The site on this DUF1798 family protein from Staphylococcus posed a problem of mixed chemistry. Its largely helical surface set small and bulky nonpolar side chains among amides and charged groups, so a binder had to cover hydrophobic patches without leaving the neighbouring polar atoms buried and unpaired. No binding was measured: every structure and every outcome described here came from computation.

Target sequence: MYNDMIAVNQAIQQRFQLAKQGHTFNFETEIKPFVAKVDALVSSFKQQFHIVTSYPYFNSHKFNRFIQLIEEVSVECHYKNTSIKVFNDKIKVITHDLNYLKQMSEQKNV

Starting nanobody (VHH) sequence: EVQLVESGGGVVQPGRSLRLSCAASGFTLSDYNMHWVRQAPGKGLEWIGNILGSLFTDYNPSLKSLVTISRDDSTNTLYLQMNSLRAEDTAIYYCARSEINGFGFDYWGKGTLVTVSS

The two are predicted to dock like this:
């Protein structure tokens, strides 16, 4: 699960680089299918709510914000007009949270 | 030991299709990001595309209509399907691995030569 979540974060960044280089993504064949894959992964992650919100520093507010940020960047990465600074600030938060969550998921619950 | 072995290269006529394989050993493909790159004679490396984790494929926009990346997890093998081959597609084709959370390639294959010639 977390490896695919980390891969989605890199896929989002790669799409943003292509958009900034001038590539225009087709909505029906490129954007919509991509966002659908992200949404499916996020839906699977939401089933971990009780486990994840039991971790230190990851309450329900943080959980909801994490999901919100991923959903925002999964769309925003396709557009040349997206602010580089705002986008990168969101990516930094997502990346930090993913590294923490992967680390916590690999520890024993004792 | 991590190994990547490309195969399926050779001489092919313009307009034909070719499928390249990359057999991976020492790791599971879905735990890493996998890439195809090529190098034409006298040119630099050109990124063809990648498959990130288990779900996300993307391509160099200039090649997107001509190539498809896929994998078979049961054989731990990555594929590059190339269609409508042209003389400018003559190159050494490499598969490469990167960490799921990194951007640099840590292992490369030796490459397989594709020559598009009549």
């Amino acid at each position: 699960m977390y490896n695919d979540m980390i891969a989605v974060n890199q896929a989002i960044q790669q799409r943003f680089q292509l958009a900034k280089q001038g590539h225009t993504f087709n909505f029906e064949t490129e954007i919509k299918p991509f966002v659908a894959k992200v949404d499916a992964l996020v839906s699977s992650f939401k089933q971990q709510f009780h486990i994840v919100t039991s971790y230190p520093y990851f309450n329900s507010h943080k959980f909801n914000r994490f999901i919100q940020l991923i959903e925002e960047v999964s769309v925003e990465c396709h557009y040349k007009n997206t602010s580089i600074k705002v986008f990168n600030d969101k990516i930094k938060v997502i990346t930090h949270d993913l590294n923490y969550l992967k680390q916590m998921s690999e520890q024993k619950n004792v | 030991e991590v190994q990547l072995v490309e195969s399926g290269g050779g001489v092919v006529q313009p307009g034909r299709s070719l499928r390249l394989s990359c057999a991976a050993s020492g790791f599971t493909l879905s735990d890493y990001n996998m890439h195809w790159v090529r190098q034409a004679p006298g040119k630099g490396l050109e990124w063809i595309g990648n498959i990130l984790g288990s779900l996300f494929t993307d391509y160099n926009p200039s090649l997107k209509s001509l190539v498809t990346i896929s994998r078979d997890d049961s054989t731990n093998t990555l594929y590059l399907q190339m269609n409508s081959l042209r003389a400018e597609d003559t190159a050494i084709y490499y598969c490469a691995r990167s960490e799921i959370n990194g951007f640099g390639f840590d292992y490369w294959g030796k490459g397989t030569l594709v020559t598009v010639s009549s």

Residues were numbered sequentially along each chain, not by an antibody scheme. In the starting model, the nanobody met the target through its CDR2 and CDR3 loops and nearby framework residues. Each variant was made from, and compared with, the best design up to that point, called the parent sequence. All substitutions were in the binder.

With L to M at position 52, in CDR2, the predicted affinity fell sharply. Binder L52 had rested against target Q10 and A11, whereas the methionine variant could not be placed reliably on the target. A compact, branched side chain may have fitted this stretch of helix better than a longer, more flexible one.

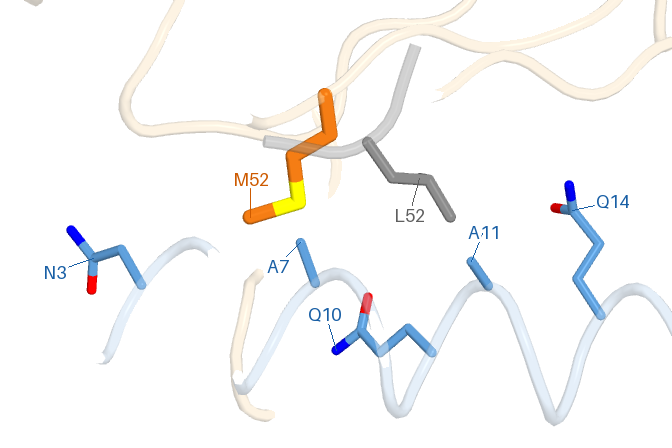
L to M at position 52, overlaid on the parent pose, with the old side chain in gray, the new one in orange and target N3, A7, Q10, A11 and Q14 in blue. Each close-up shows one of several predicted models, with close polar atoms joined by dashes; the text goes by what most predictions agree on, which may be fewer bonds.

The variant with N to Y at position 50, in CDR2, was predicted to bind far worse. Binder N50 had formed a hydrogen bond with target Q14, and with tyrosine no dependable complex emerged. The large ring probably could not occupy a space suited to a short amide.

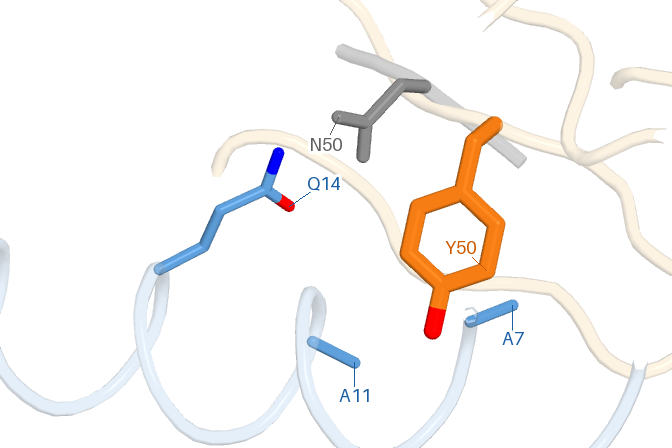
N to Y at position 50, with target A7, A11 and Q14.

Changing G to S at position 102, in CDR3, gave a better predicted binder than the parent sequence, and the substitution was carried forward. Both glycine and serine only grazed target Q10, so the contacts did not explain the gain. Serine allows fewer backbone conformations and may have steadied the loop.

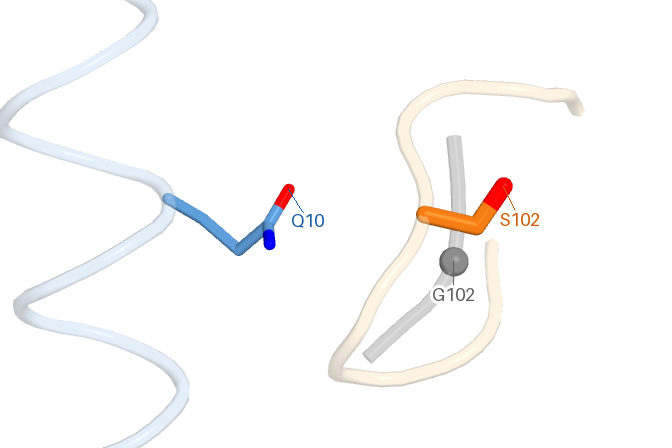
G to S at position 102, beside target Q10.

Under L to D at position 52, the computed affinity dropped steeply. The leucine contact with target Q10 and A11 gave way to a model with no trustworthy binding orientation. Burying a carboxylate is costly, and together with the methionine result this suggested that the position needed both nonpolar character and a particular shape.

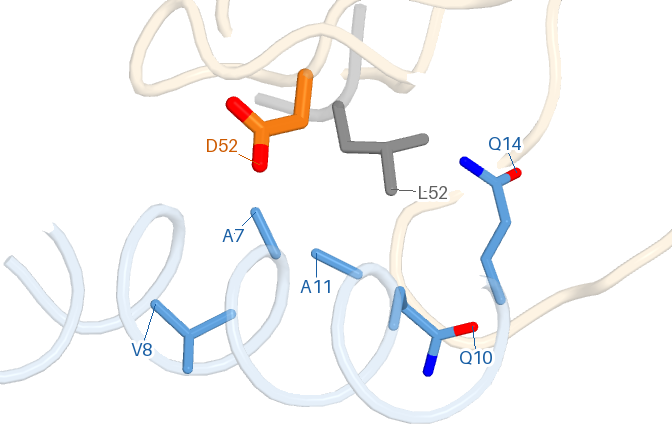
L to D at position 52, overlaid on the parent pose, with target A7, V8, Q10, A11 and Q14.

For I to Y at position 100, in CDR3, the modelled interface bound worse. Binder I100 had lain against target I6 and A7, while tyrosine contacted N3 and I6. Hydrogen bonds appeared from binder N33 to target Q10 and from the binder S54 backbone to target D4, but did not compensate. Isoleucine perhaps fitted the shallow nonpolar surface at A7 more closely than a flat ring could.

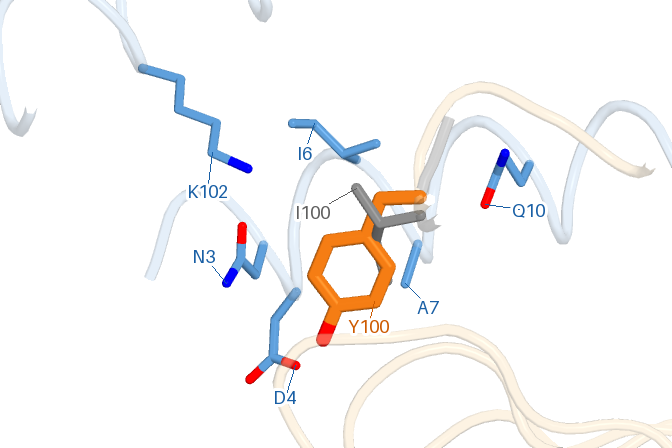
I to Y at position 100, with target N3, D4, I6, A7 and Q10.

The variant carrying F to T at position 103, in CDR3, was a far worse predicted binder than the parent sequence. The phenyl ring had covered target Q10 and Q14, but threonine made no lasting contact, although the binder I100 backbone gained a hydrogen bond to Q10. Glutamine offers methylene groups and a flat amide for a ring to lie against, and threonine was probably too short to reach them.

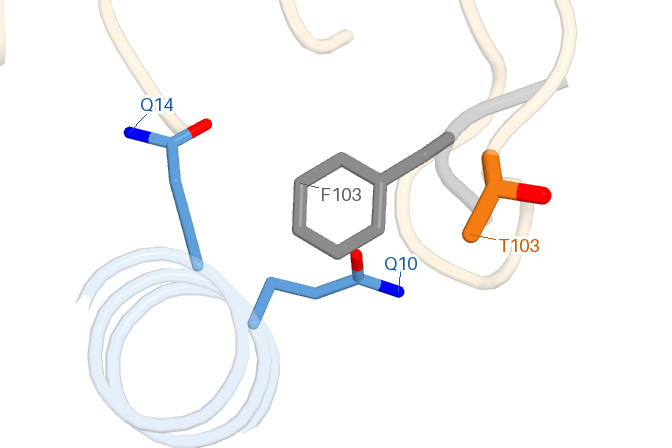
F to T at position 103, with target Q10 and Q14.

With F to Y at position 103, the predicted affinity moved downward. Tyrosine exchanged the ring's contact with target Q10 and Q14 for a hydrogen bond to the Q10 backbone. Elsewhere, binder N33 gained a hydrogen bond to Q10, and binder D58 settled against target R15. In this parent, satisfying the hydroxyl may have drawn the ring away from a more valuable contact.

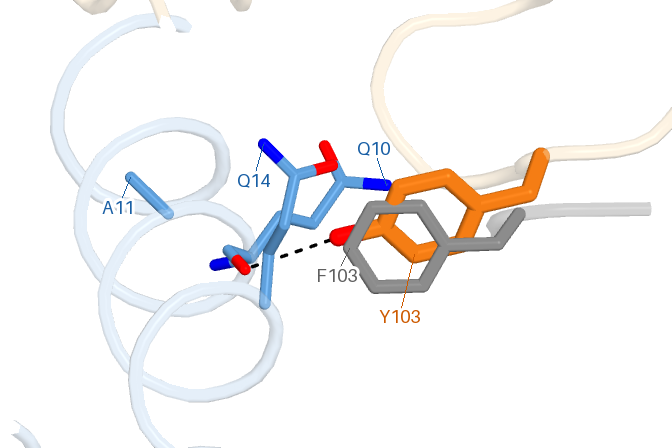
F to Y at position 103, with target Q10, A11 and Q14.

A variant combining N to Q at position 33, in CDR1, with F to L at position 103 was predicted to bind far worse. In the parent sequence, binder N33 had only brushed target Q10, while F103 had covered Q10 and Q14. The variant yielded no reliable complex, and the loss could not be assigned to either the longer amide or the missing ring alone.

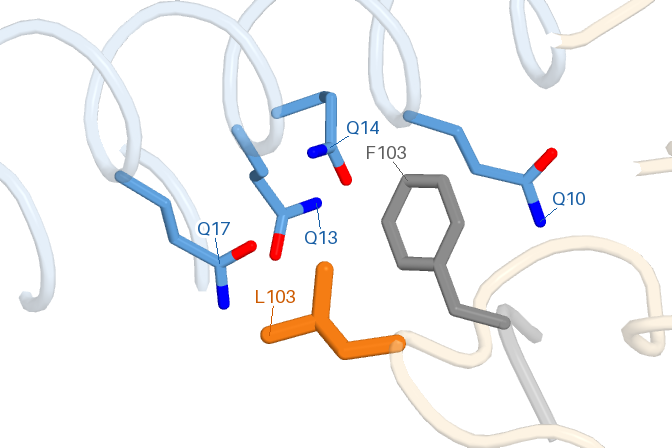
F to L at position 103, with target Q10, Q13, Q14 and Q17.

Changing N to G at position 101, in CDR3, produced a better predicted binder, which became the parent sequence. Asparagine had made only marginal contact with target I6 and Q10, whereas glycine formed a backbone hydrogen bond to Q10. Binder N33 and the S102 backbone also gained hydrogen bonds to Q10, while binder L55 lost contact with target D4 and binder F103 with target Q14. The conformational freedom of glycine may have let the loop turn its backbone toward the Q10 amide.

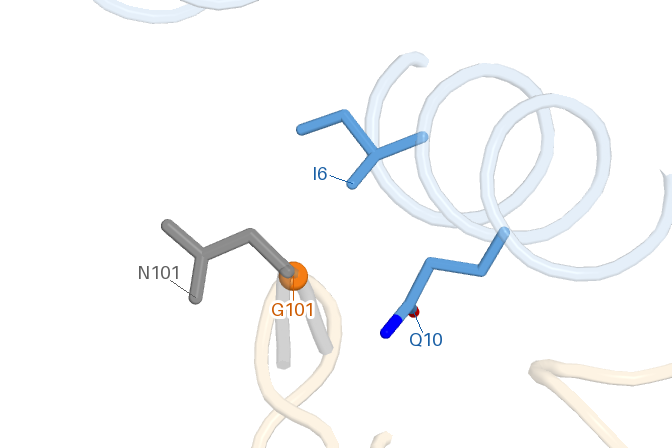
N to G at position 101, with target I6 and Q10.

Under L to F at position 29, in CDR1, the computed affinity hardly moved, and the parent sequence was retained. Neither side chain engaged the target consistently. Binder D31 gained a hydrogen bond to target N3 while binder S54 lost one to target D4, and these indirect changes may have offset each other.

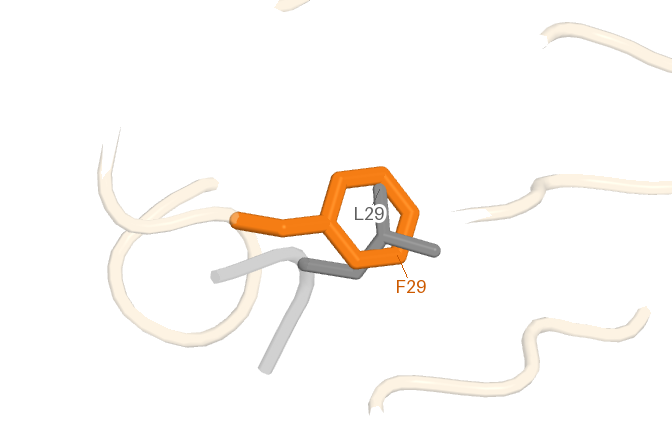
L to F at position 29, with no target residue near enough to be drawn.

For F to N at position 103, the interface was predicted to bind worse. Phenylalanine had still rested on target Q10 in this parent, but asparagine scarcely reached it. As with threonine, a small polar side chain seemed unable to replace the broad face of the ring.

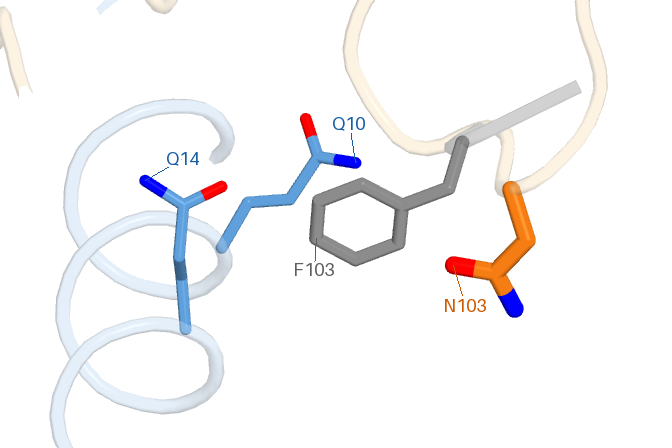
F to N at position 103, with target Q10 and Q14.

The variant pairing L to F at position 29 with L to Q at position 55, in CDR2, was a better predicted binder than the parent sequence, and both substitutions were kept. Binder F29 made no steady target contact, Q55 preserved the backbone hydrogen bond that leucine had made to target K37, and binder D31 again bonded to target N3. Because the position 29 substitution alone had been neutral in the same parent, the gain pointed to Q55, by itself or together with F29. Its unchanged contact offered no explanation, though an amide may have suited the charged surroundings better than leucine.

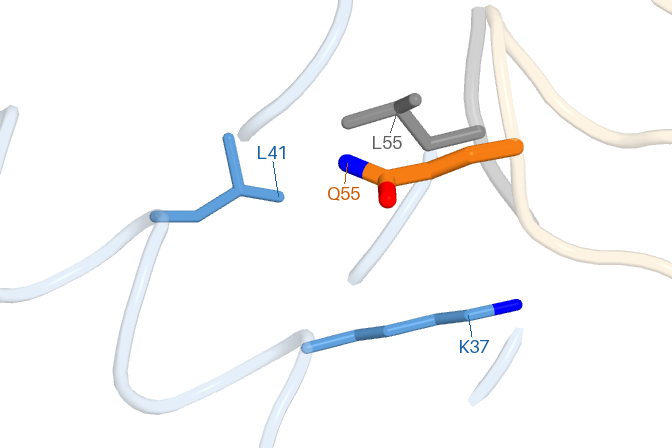
L to Q at position 55, with target K37 and L41.

With D to N at position 58, in CDR2, and F to N at position 103, the predicted affinity fell sharply. Binder D58 had lain against target R15 in a salt bridge, whereas neutral N58 contacted and hydrogen-bonded to target Q14. Binder N103 only skimmed target Q10, and a new contact between binder Q55 and target K37 did not make up the difference. N103 had already been unfavourable in an earlier parent. Losing the charge pair plausibly added to the cost, but that substitution was not tested alone.

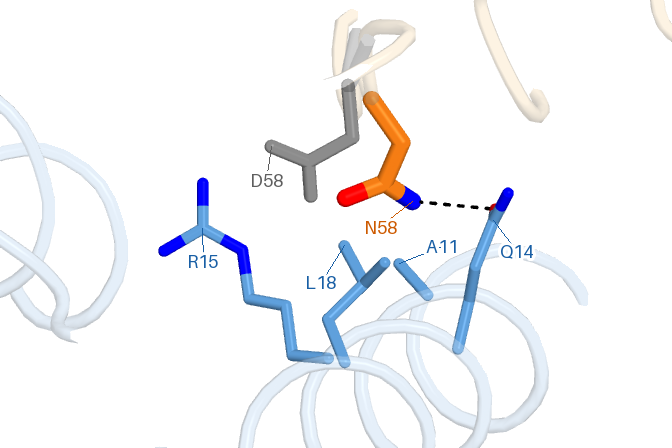
D to N at position 58, with target A11, Q14, R15 and L18.

The variant with F to W at position 56, in CDR2, and F to Y at position 103 was predicted to bind about as well as the parent sequence and was not adopted. Binder F56 had occupied a largely nonpolar patch formed by target V8, A11, F34, K37, V38 and L41. Tryptophan kept most of it, exchanged L41 for A7 and hydrogen-bonded to target D4. Binder Y103 traded ring contact with target Q10 for a hydrogen bond to Q13. Binder K64 gained a hydrogen bond to target H23, while binder Q55 lost its backbone bond to K37. The patch appeared to accept a larger ring, although opposing effects of the paired substitutions could not be excluded.

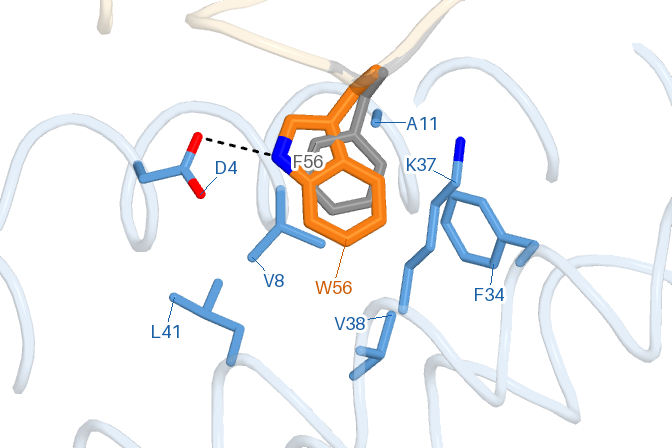
F to W at position 56, with target D4, V8, A11, F34, K37, V38 and L41.

Combining S to D at position 30, in CDR1, with F to Y at position 103 gave about as good a predicted binder as the parent sequence, which stayed in place. Binder position 30 remained at the fringe of target N3, and Y103 lay against target Q10 as phenylalanine had. Binder K64 gained a hydrogen bond to target H23, and the binder S54 backbone lost its bond to target D4. The preserved ring contact may explain why tyrosine was tolerated here, but its effect was not isolated.

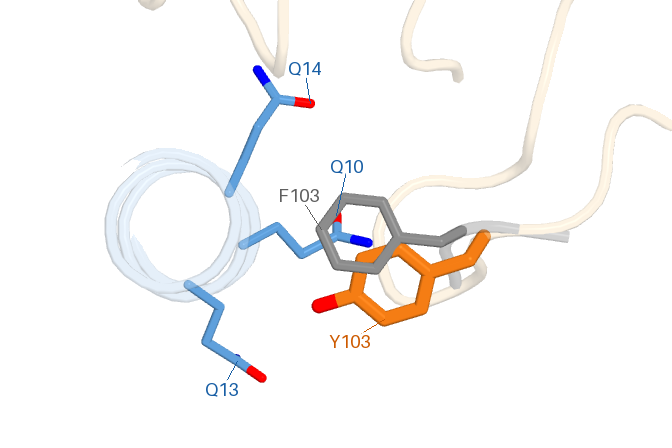
F to Y at position 103, with target Q10, Q13 and Q14.

Under F to Y at position 56, the computed affinity dropped steeply. Phenylalanine had nestled among target V8, A11, F34, K37, V38 and L41, but the tyrosine variant had no credible placement. Since a variant containing tryptophan had been tolerated, size alone was an unlikely cause. More probably, the hydroxyl at the ring tip would have faced nonpolar surface without a partner.

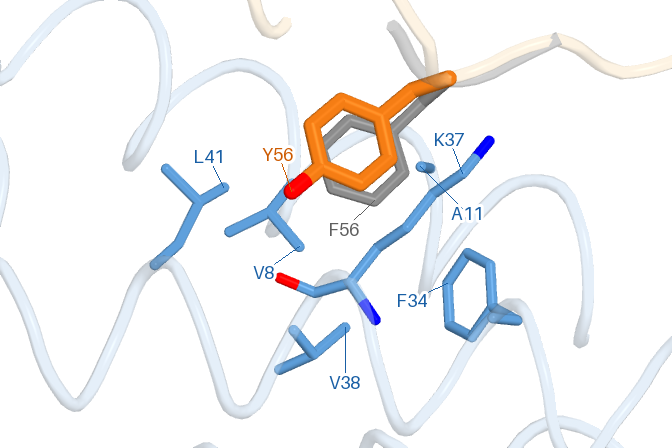
F to Y at position 56, overlaid on the parent pose, with target V8, A11, F34, K37, V38 and L41.

For S to L at position 54, in CDR2, the modelled interface bound worse. Serine had hydrogen-bonded to target D4 through both backbone and side chain, whereas leucine made only glancing contact. The bond between binder D31 and target N3 also disappeared. A small hydroxyl group evidently suited the carboxylate, and leucine's bulk may also have displaced the backbone.

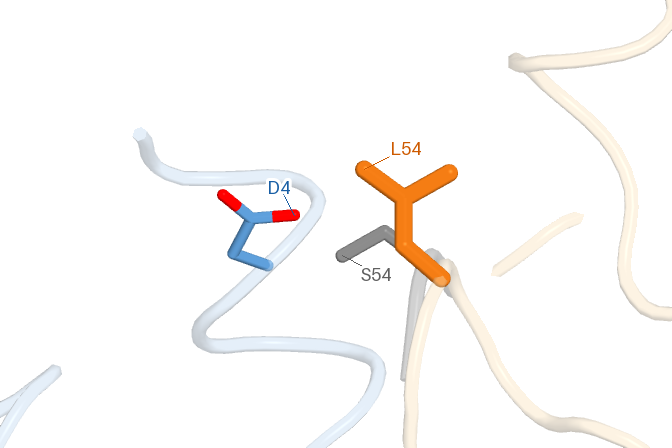
S to L at position 54, beside target D4.

The variant with D to N at position 31, in CDR1, roughly matched the parent sequence as a predicted binder and was not carried forward. Both residues hydrogen-bonded to target N3, which suggested that this neutral amide did not require a charged partner.

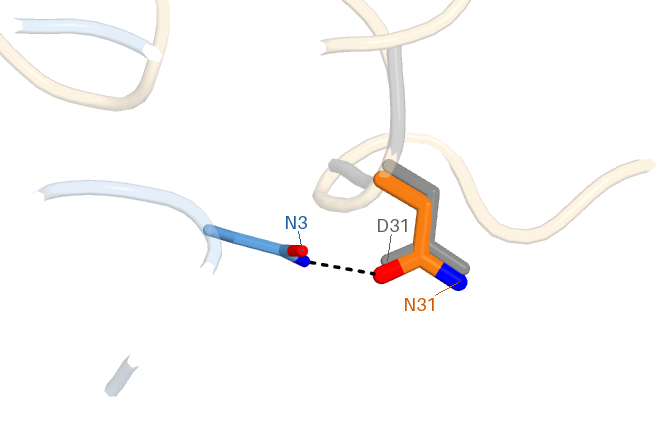
D to N at position 31, beside target N3.

With S to M at position 54, the predicted affinity moved far downward. Serine's hydrogen bonds to target D4 gave way to a complex too uncertain to interpret. Like leucine, methionine added bulk and removed the hydroxyl, but the contacts did not show why it fared worse.

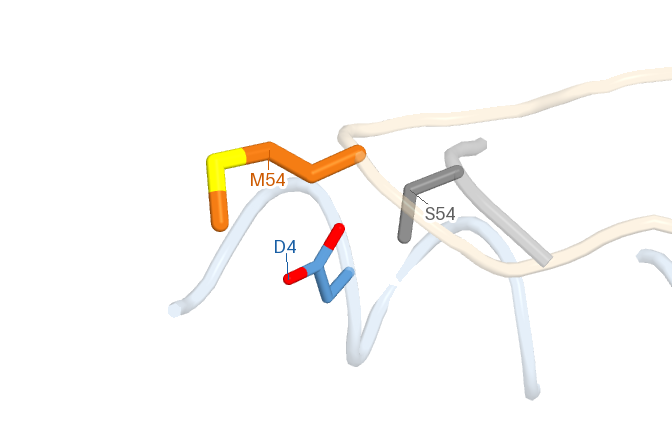
S to M at position 54, beside target D4.

The best design overall carried L to F at position 29, L to Q at position 55, N to G at position 101 and G to S at position 102. It was predicted to bind far better than the starting sequence, and its interface was modelled with confidence.

Final sequence: EVQLVESGGGVVQPGRSLRLSCAASGFTFSDYNMHWVRQAPGKGLEWIGNILGSQFTDYNPSLKSLVTISRDDSTNTLYLQMNSLRAEDTAIYYCARSEIGSFGFDYWGKGTLVTVSS

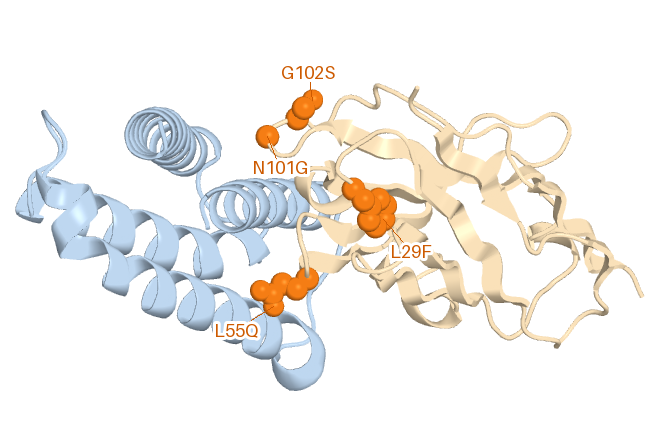
The final complex, with the target in pale blue, the binder in pale orange and the side chains that differ from the start as orange spheres.

Overall, the predictions favoured closely fitted nonpolar side chains on the binder: F56 in the patch around target V8, F34 and V38, L52 against target Q10 and A11, I100 over target I6 and A7, and F103 on Q10. Tryptophan at 56 and tyrosine at 103 were tolerated only in paired substitutions, with no net gain. Binder framework residues completed the modelled interface but were not varied, with W47 against target Q14, P61 against target L18 and H23, and K64 in a salt bridge with target E30.

Around these contacts, the predictions favoured short polar partners: binder S54 for target D4, N50 for target Q14, aspartate or asparagine at 31 for target N3, and probably a negative charge at 58 for target R15. They also favoured glutamine at 55, tested alongside F29, and the G101 and S102 pair, whose backbones joined binder N33 in hydrogen bonding to target Q10. They weighed against methionine or aspartate at 52, tyrosine at 50, 56 or 100, bulky nonpolar residues at 54, and small polar residues in place of the ring at 103.